# A nanobody against a BlaI/MecI/CopY family regulator

The surface covered by this nanobody consisted of a helix bearing both acidic and basic side chains, the loop leading into it, and a neighboring patch of strand and loop. It belonged to a BlaI/MecI/CopY family transcriptional regulator from a Gemmatimonadales bacterium. All structures and binding effects described here were computed, and none was measured.

Target sequence: MNGLPEDVRTFLHQHVDSVEQLEVLLLLWRAPERGWTSEEVATAVYSHPSSVVRRLAMLLGQGLLREREPGCYQYAPRTADLHDTVTRLDHTYRERRVAVVTLIASKPIENVRAFSDAFRIRRKKEE

Starting nanobody: QVQLQESGGGLEQPGGSLRLSCATSGVISSLNSVGWYRQAPGKQRELVATFLRGGTILYADFVEGRFTISRDNAKNTVYLQMNGLRPEDTAVYYCHATRLNPRIGLVTQYWGQGTQVTVSS

In silico complex, binder last:
């Protein structure tokens, strides 16, 4: 079984709980200079604004977005390494769609009570 | 502000070769990424090949070893050697670069104007 790059696997494990969240991230990554409202994002990813608002909040807390003004989100990765990982993630998702979706679907999902926990801004590799 | 200018596109027969060049107005080593995308009519732009920071290279799977990206830092030029051309490679090829300001996380994209590659069927 191959061949998701290690940084992509780690990123998906740590930061991506759903295909919707992945698609929201990559939408904004594709147009990094644009600010987006939750309504615009929801339209672009064929979803509902209430779900998208939650995904945007998660990505913001993970240091992948900034809020330019209230309700206006922009791709803003905290580090160059994080940006490289997201670039490789987009490439990997396009080339290995089923593998990426399968990895996301196989992650442990904590119960609803834990979903509001703040996500880590950054996680160093432990090995 | 980084300016990108492509050259080297043209018409080729299947199995032929082309070499694309992208002259950059900035220092290539200061960019977070620099490389090539392509867009065929009716399709979205797609990555062909790019350098990432530190010199790591990504290639799209469709390249299948036929294309090689390279750079000359002294000339601030990036190249795409395209061998074994196929009709499916027909597209506008764009030079693309990004620069990250790590202080605020701002990513700036730069696109060239594109160069047409046409491979006859």
């Amino acid at each position: 079984m191959n061949g998701l790059p290690e940084d992509v696997r780690t990123f998906l494990h740590q930061h991506v709980d759903s295909v919707e969240q992945l698609e929201v991230l990559l939408l904004l990554w594709r147009a990094p200079e644009r600010g987006w409202t939750s309504e615009e994002v929801a339209t672009a990813v064929y979803s509902h604004p209430s779900s998208v608002v939650r995904r945007l909040a998660m990505l913001l807390g993970q240091g992948l977005l900034r809020e330019r003004e209230p309700g206006c989100y922009q791709y803003a990765p905290r580090t160059a390494d994080l940006h490289d990982t997201v670039t490789r993630l987009d490439h990997t998702y396009r080339e290995r769609r089923v593998a990426v979706v399968t990895l996301i679907a196989s992650k442990p999902i904590e119960n609803v009570r834990a979903f509001s926990d703040a996500f880590r801004i950054r996680r160093k590799k432990e090995e | 502000q980084v300016q990108l200018q492509e050259s080297g596109g043209g018409l080729e027969q299947p199995g032929g070769s082309l070499r694309l060049s992208c002259a950059t107005s900035g220092v290539i080593s200061s960019l977070n990424s620099v490389g090539w995308y392509r867009q065929a009519p009716g399709k979205q732009r797609e990555l062909v090949a790019t350098f990432l920071r530190g010199g790591t290279i990504l290639y799209a799977d469709f390249v299948e070893g036929r294309f090689t990206i390279s750079r000359d830092n002294a000339k601030n030029t990036v190249y795409l050697q395209m061998n074994g051309l196929r009709p499916e490679d027909t597209a506008v090829y764009y030079c693309h670069a990004t620069r990250l300001n790590p202080r605020i996380g701002l990513v700036t994209q730069y696109w060239g104007q594109g160069t047409q590659v046409t491979v006859s069927s």

Residues are numbered sequentially along each chain, without an antibody numbering scheme. At the start, the binder's CDR1 and CDR2 lay against the target helix from Ala80 to His91, framework residues reached His91 and the residues beyond it, and CDR3 extended over the target's Pro32, Tyr75 and Pro77. Each variant was made from the incumbent, the best design so far, and compared with it.

## L100W

The CDR3 substitution L100W was computed to be favorable, and this variant became the incumbent. Leucine had packed only on the target's Ala80. Tryptophan lay along Arg78, Thr79 and Ala80 and hydrogen-bonded to the backbone of Pro77, so its broad ring and NH donor probably suited this loop. Elsewhere, the binder's Leu52 shifted from target Asp84 to Thr87, and its Leu106 gained contact with Gln74.

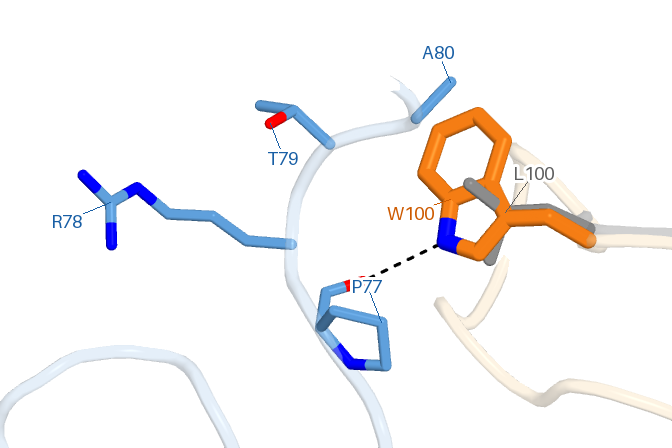
L100W beside target Pro77, Arg78, Thr79 and Ala80, with the old side chain gray, the new one orange and target residues blue. These views use one predicted model apiece and draw its polar contacts as dashes; the text follows the consensus of the predictions, so the two can differ.

## L58S

The calculation disfavored L58S in CDR2. Leucine had rested on the target's Arg88 and His91, whereas serine only grazed His91. The binder's Leu52 and Arg53 picked up contacts with Arg88 and Asp84, respectively, but these apparently could not replace the lost nonpolar packing.

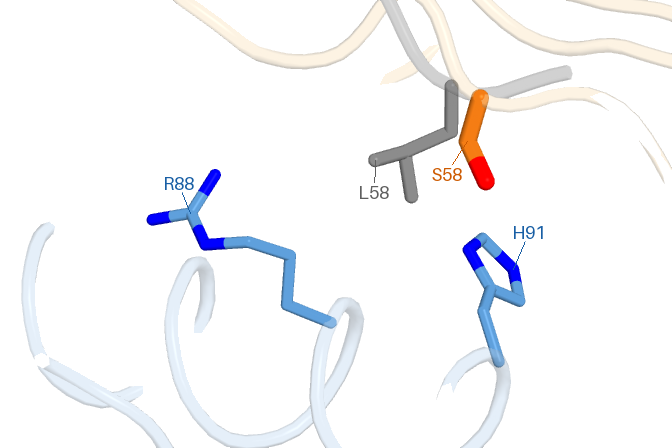
L58S with target Arg88 and His91.

## L58V

L58V was predicted to be severely damaging. Valine, one carbon shorter than leucine, kept the contact with target His91 but no longer packed on Arg88. Reach therefore seemed to matter as well as hydrophobicity, although the contacts did not explain why valine cost more than serine.

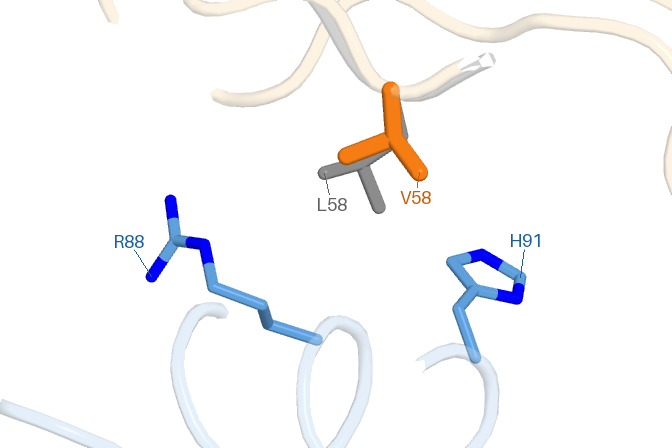
L58V beside target Arg88 and His91.

## R53Q

R53Q, also in CDR2, was far inferior by the score. In the incumbent, arginine packed on the target's Ala80 and formed salt bridges with Asp81 and Asp84. With neutral glutamine the nanobody adopted a different pose, in which this residue merely brushed target Val19, Glu20, Glu23, Val45 and Ser47. The positive charge probably helped hold the binder on the acidic part of the helix.

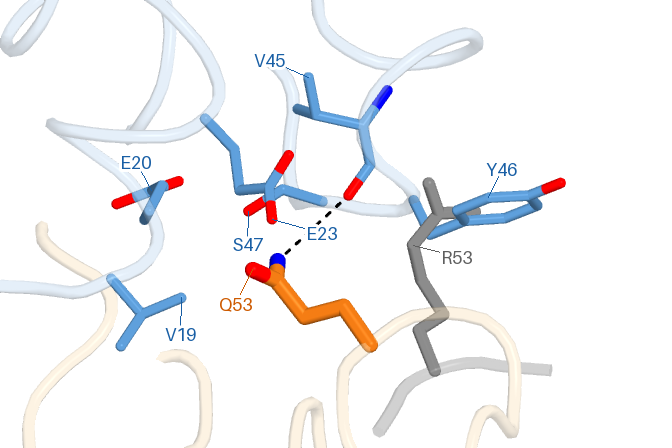
R53Q, with the old binder laid onto the new pose, near target Val19, Glu20, Glu23, Val45, Tyr46 and Ser47.

## L52K/W100G

The pair L52K/W100G was computed to be highly unfavorable, and no reliable binding arrangement emerged. Lysine put a charge where leucine had packed on the target's Thr87, while glycine removed the ring that had covered Arg78 to Ala80. Either could have been responsible.

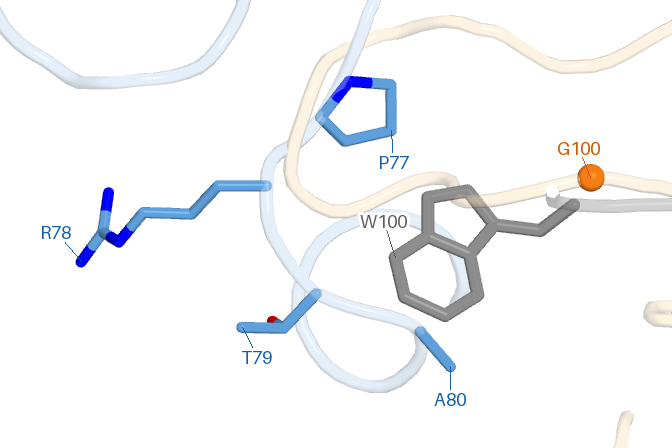
W100G, with the variant laid onto the earlier design's pose, beside target Pro77, Arg78, Thr79 and Ala80.

## R53N/Q109P

R53N/Q109P was strongly disfavored by the calculation. The pose changed, and the binder's Asn53 hydrogen-bonded to the backbone of target Val45, having given up arginine's salt bridges. In CDR3, Gln109 had packed on target Pro32 and hydrogen-bonded to the Arg30 backbone, but proline made no lasting contact. The result resembled R53Q, though the proline may have added to the loss.

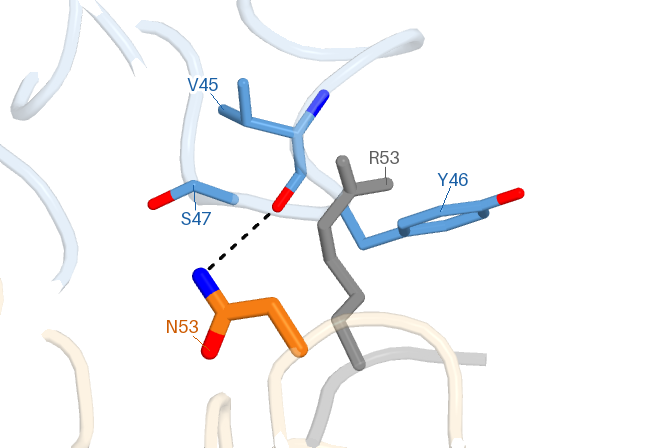
R53N, with the old binder laid onto the new pose, near target Val45, Tyr46 and Ser47.

## L52R/G105D

Combining L52R with G105D was predicted to be very damaging, and the complex could not be modeled with confidence. Arginine replaced the leucine on target Thr87. Aspartate replaced a CDR3 glycine that had only skimmed the target's Tyr75, Ala76 and Pro77. Both introduced a charge, and this variant could not separate their effects.

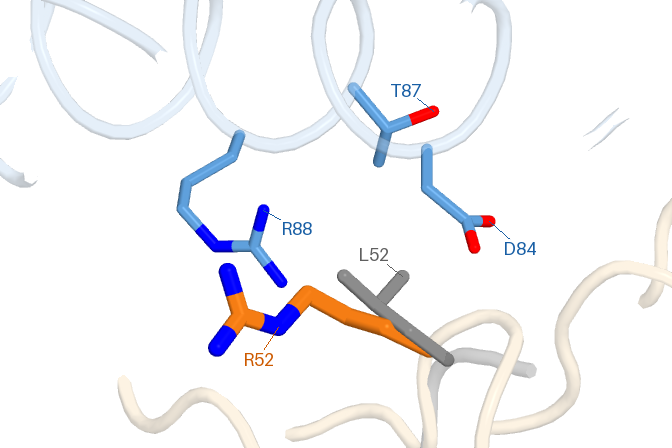
L52R, with the variant laid onto the earlier design's pose, beside target Asp84, Thr87 and Arg88.

## Y59F

Y59F in CDR2 was predicted to be tolerated, scoring about level with the incumbent, which was retained. Tyrosine had made only marginal contact with the target's His91, and the phenylalanine variant formed a backbone hydrogen bond to it. Such a bond needs no particular side chain, and the tyrosine hydroxyl appeared dispensable.

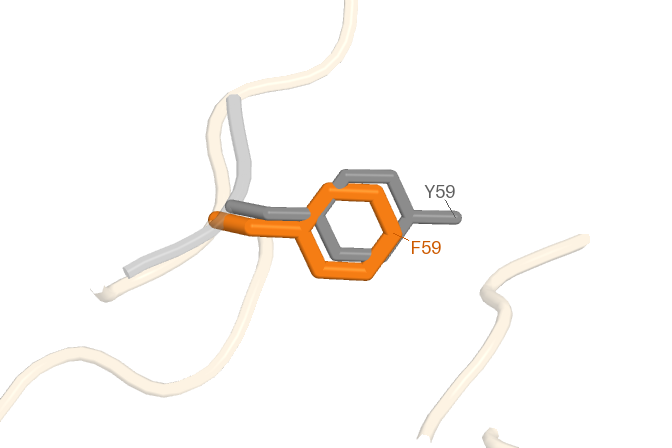
Y59F, with no target residue close enough to be drawn.

## W100F/L106I

W100F/L106I was inferior by the score. Phenylalanine packed on target Pro77, Thr79 and Ala80 but, having no ring NH, lost the hydrogen bond to the Pro77 backbone. Isoleucine kept leucine's contact with target Arg66 and lost the one with Gln74. Both CDR3 substitutions were conservative, yet each gave up an interaction that might have mattered.

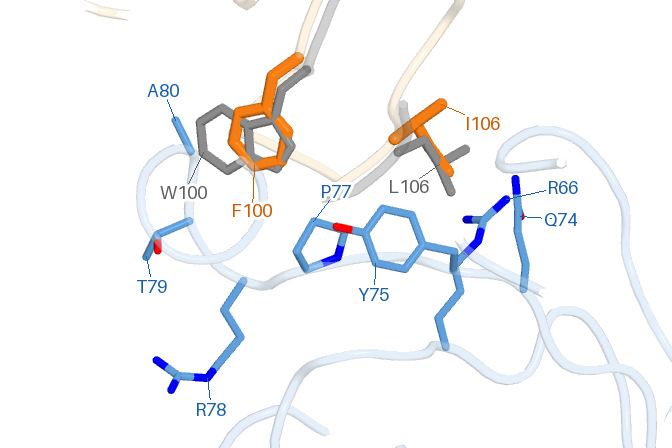
W100F and L106I with target Arg66, Gln74, Tyr75 and Pro77 to Ala80.

## N32H/T108F

The calculation heavily disfavored N32H/T108F. In CDR1, histidine preserved asparagine's packing on target His83 and its hydrogen bond to Asp84, and also reached Ala80. In CDR3, phenylalanine packed on target Glu33, which threonine had hardly touched. The contacts did not account for the result: the interface gained contacts and still scored much lower.

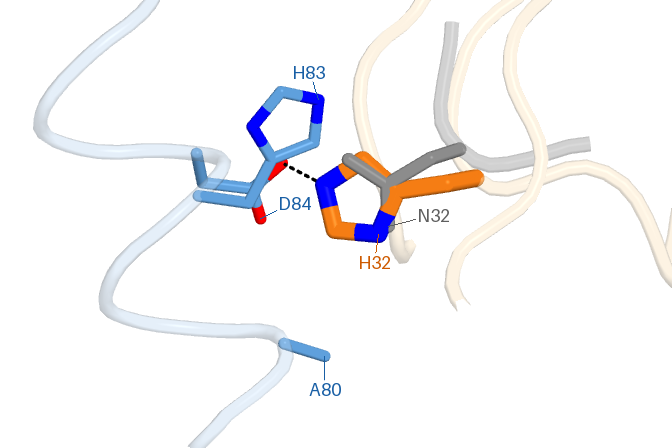
N32H beside target Ala80, His83 and Asp84.

## N32Y/R53H

N32Y/R53H was computed to be unfavorable. The binder's Tyr32 still packed on target His83 and hydrogen-bonded to Asp84, now also to its backbone. His53, however, held no stable contact. Histidine is shorter than arginine and mostly uncharged at neutral pH, so the lost salt bridges were a plausible cause, although tyrosine's share was unknown.

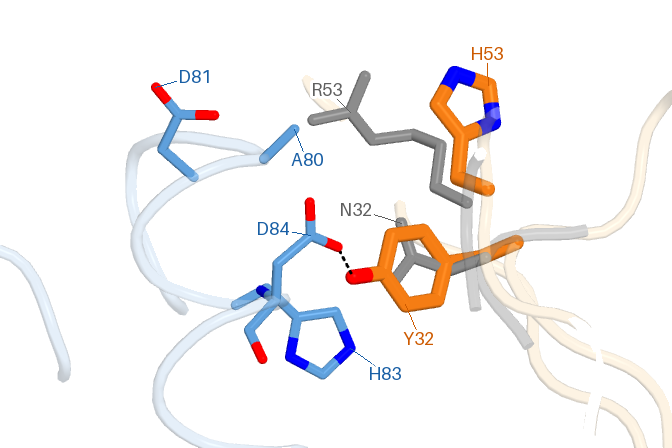
N32Y and R53H with target Ala80, Asp81, His83 and Asp84.

## G105V

G105V was essentially neutral by the score and was not carried forward. Valine packed on the target's Arg78, whereas glycine had lain lightly against Tyr75 to Pro77. There seemed to be room for a small side chain here, but filling it brought no predicted benefit.

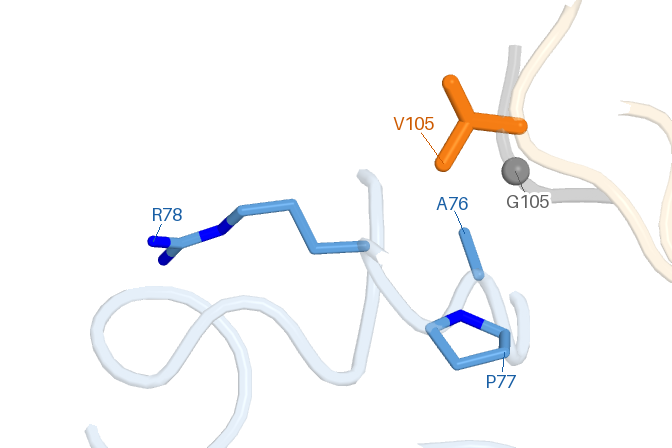
G105V beside target Ala76, Pro77 and Arg78.

## N32S/Y59T

N32S/Y59T was predicted to be advantageous and became the incumbent, with Trp100 retained. Serine gave up asparagine's hydrogen bond to target Asp84 and only grazed that residue and His83. Thr59 made a backbone hydrogen bond to target His91, as Phe59 had done without benefit.

Meanwhile, the binder's Arg53 gained packing on Asp84, and its Trp100 on His83. A smaller residue 32 may have let these neighbors settle onto the helix, but neither substitution was tested alone, so the credit belonged to the pair.

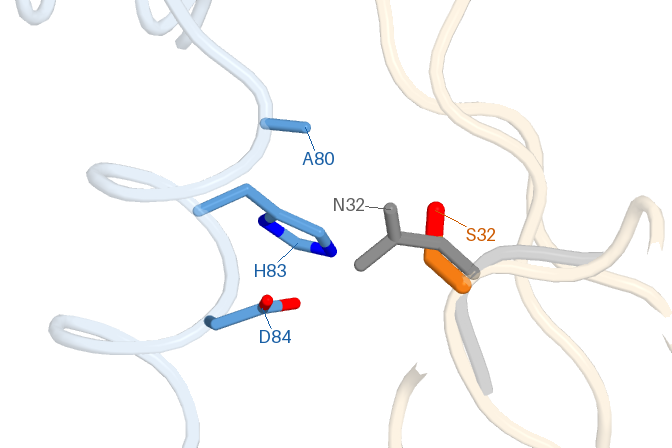
N32S beside target Ala80, His83 and Asp84.

## T56S/L58F

T56S/L58F in CDR2 was disfavored by the calculation. Residue 56 stayed in marginal contact with target Arg88. Phenylalanine packed on His91 and Glu95 but left Arg88, and the binder's Leu52 lost its contact with Thr87. All three replacements of Leu58 had now given up packing on Arg88, suggesting that leucine's shape suited this spot, though T56S may have contributed here.

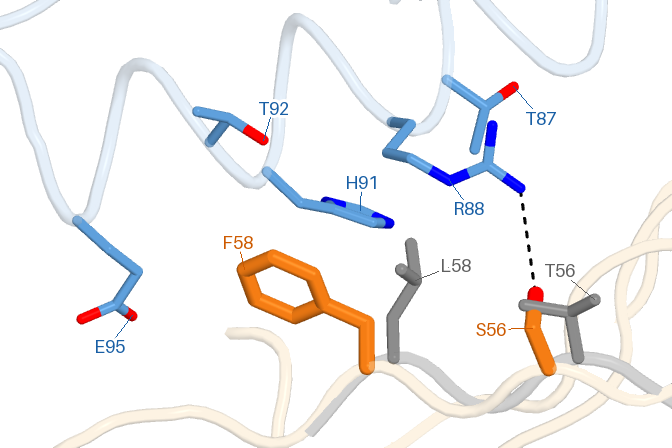
L58F and T56S with target Thr87, Arg88, His91, Thr92 and Glu95.

## V107N/Q109S

The CDR3 pair V107N/Q109S was far inferior by the score and yielded no trustworthy pose. Valine had nestled among the target's Pro32, Tyr75, Pro77 and His83, a cluster of rings likely to suit polar asparagine poorly. Gln109 had packed on Pro32 and made hydrogen bonds involving the backbone at Arg30 and Glu33, and serine had less reach. The two effects could not be disentangled.

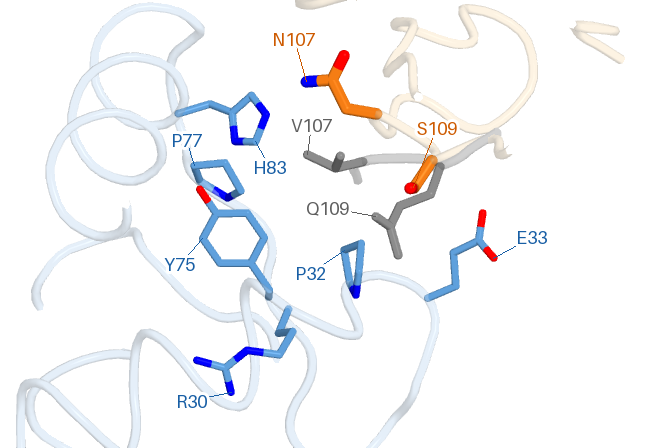
V107N and Q109S, with the variant laid onto the earlier design's pose, near target Arg30, Pro32, Glu33, Tyr75, Pro77 and His83.

## L52R

On its own, L52R was computed to be strongly unfavorable, again leaving the pose unresolved. This single substitution was thus enough to disrupt the modeled complex, without G105D. Leucine had packed on target Thr87, next to Arg88, where a long, positive side chain might be crowded or repelled. The same inference fitted the earlier lysine variant.

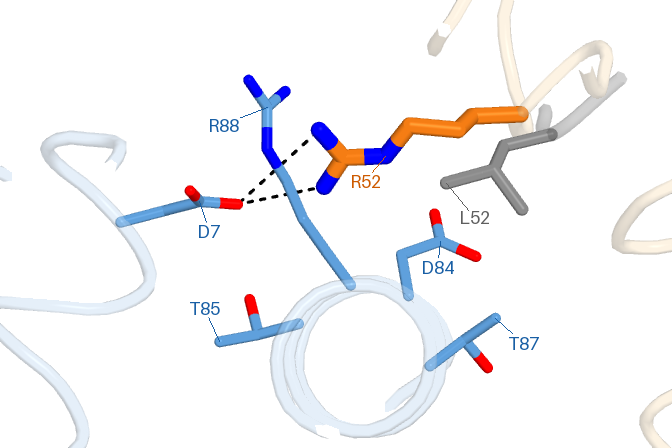
L52R with target Asp7, Asp84, Thr85, Thr87 and Arg88.

## T98K/V107I

T98K/V107I in CDR3 was predicted to be highly damaging. Lysine, like threonine, only brushed target His83, and it also grazed Trp29. Isoleucine kept valine's contacts with Pro32, Tyr75 and His83 but lost Pro77. Packing also disappeared between binder Leu47 and target His91, Leu52 and Thr87, and Trp100 and His83. Added bulk at either position may have unseated the binder.

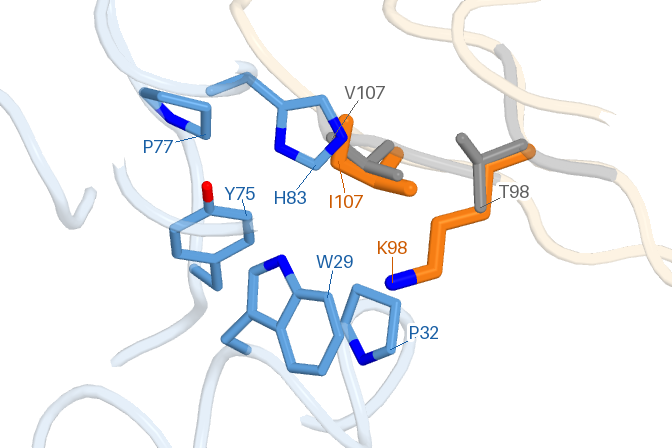
V107I and T98K with target Trp29, Pro32, Tyr75, Pro77 and His83.

## T56E

T56E was predicted to be tolerated, with no appreciable change, and the incumbent stayed. Glutamate formed a salt bridge with target Arg88, which threonine had scarcely reached, but the binder's Trp100 lost its packing on His83. That loss, or the cost of stripping water from the charges, may have offset the new bridge.

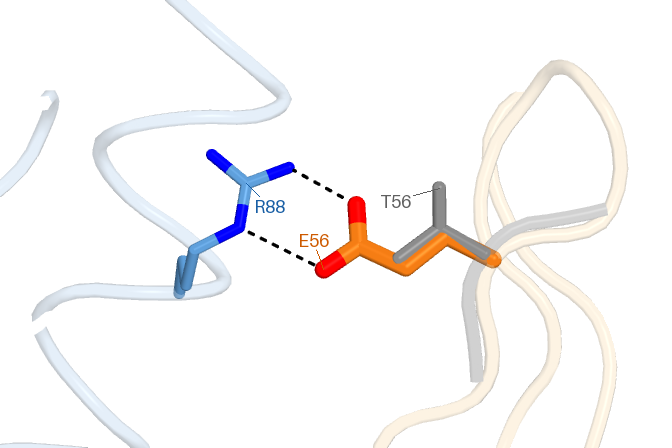
T56E beside target Arg88.

## The resulting design

The best design overall carried N32S/Y59T/L100W. It was far superior to the starting nanobody by the score, and its interface was predicted with confidence.

Final nanobody: QVQLQESGGGLEQPGGSLRLSCATSGVISSLSSVGWYRQAPGKQRELVATFLRGGTILTADFVEGRFTISRDNAKNTVYLQMNGLRPEDTAVYYCHATRWNPRIGLVTQYWGQGTQVTVSS

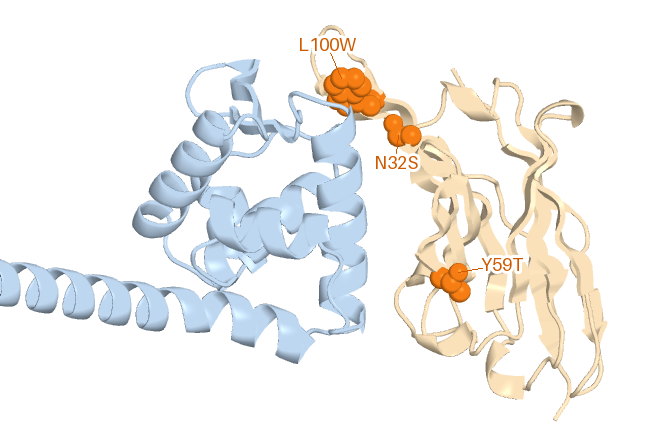
The whole final complex, with the target pale blue, the binder pale orange and side chains that differ from the start as orange spheres.

## What this target wanted from a binder

Along the target helix, the predictions favored arginine at binder position 53 to pair with Asp81 and Asp84, leucine at 52 against Thr87, and leucine at 58 across Arg88 and His91. Binder Leu47 and Asp61 also contacted His91 and Glu95, respectively, but were never varied.

In CDR3, they favored tryptophan at 100, which offered both a broad ring and a hydrogen bond to the target's Pro77 backbone. They also favored keeping the binder's Val107 in its cluster of target rings, Leu106 on Arg66 and Gln74, and Gln109 beside Pro32, although these three were changed only in pairs. Serine at binder position 32 and threonine at 59 were favored together.

The calculations argued against a long positive side chain at 52, losing the arginine at 53, and shortening the leucine at 58. Variants with a ring at 32 also scored lower, always alongside another substitution. Extra contacts from Glu56 or Val105 brought no predicted gain, so preserving the fit of the central side chains appeared to matter more than adding contacts around them.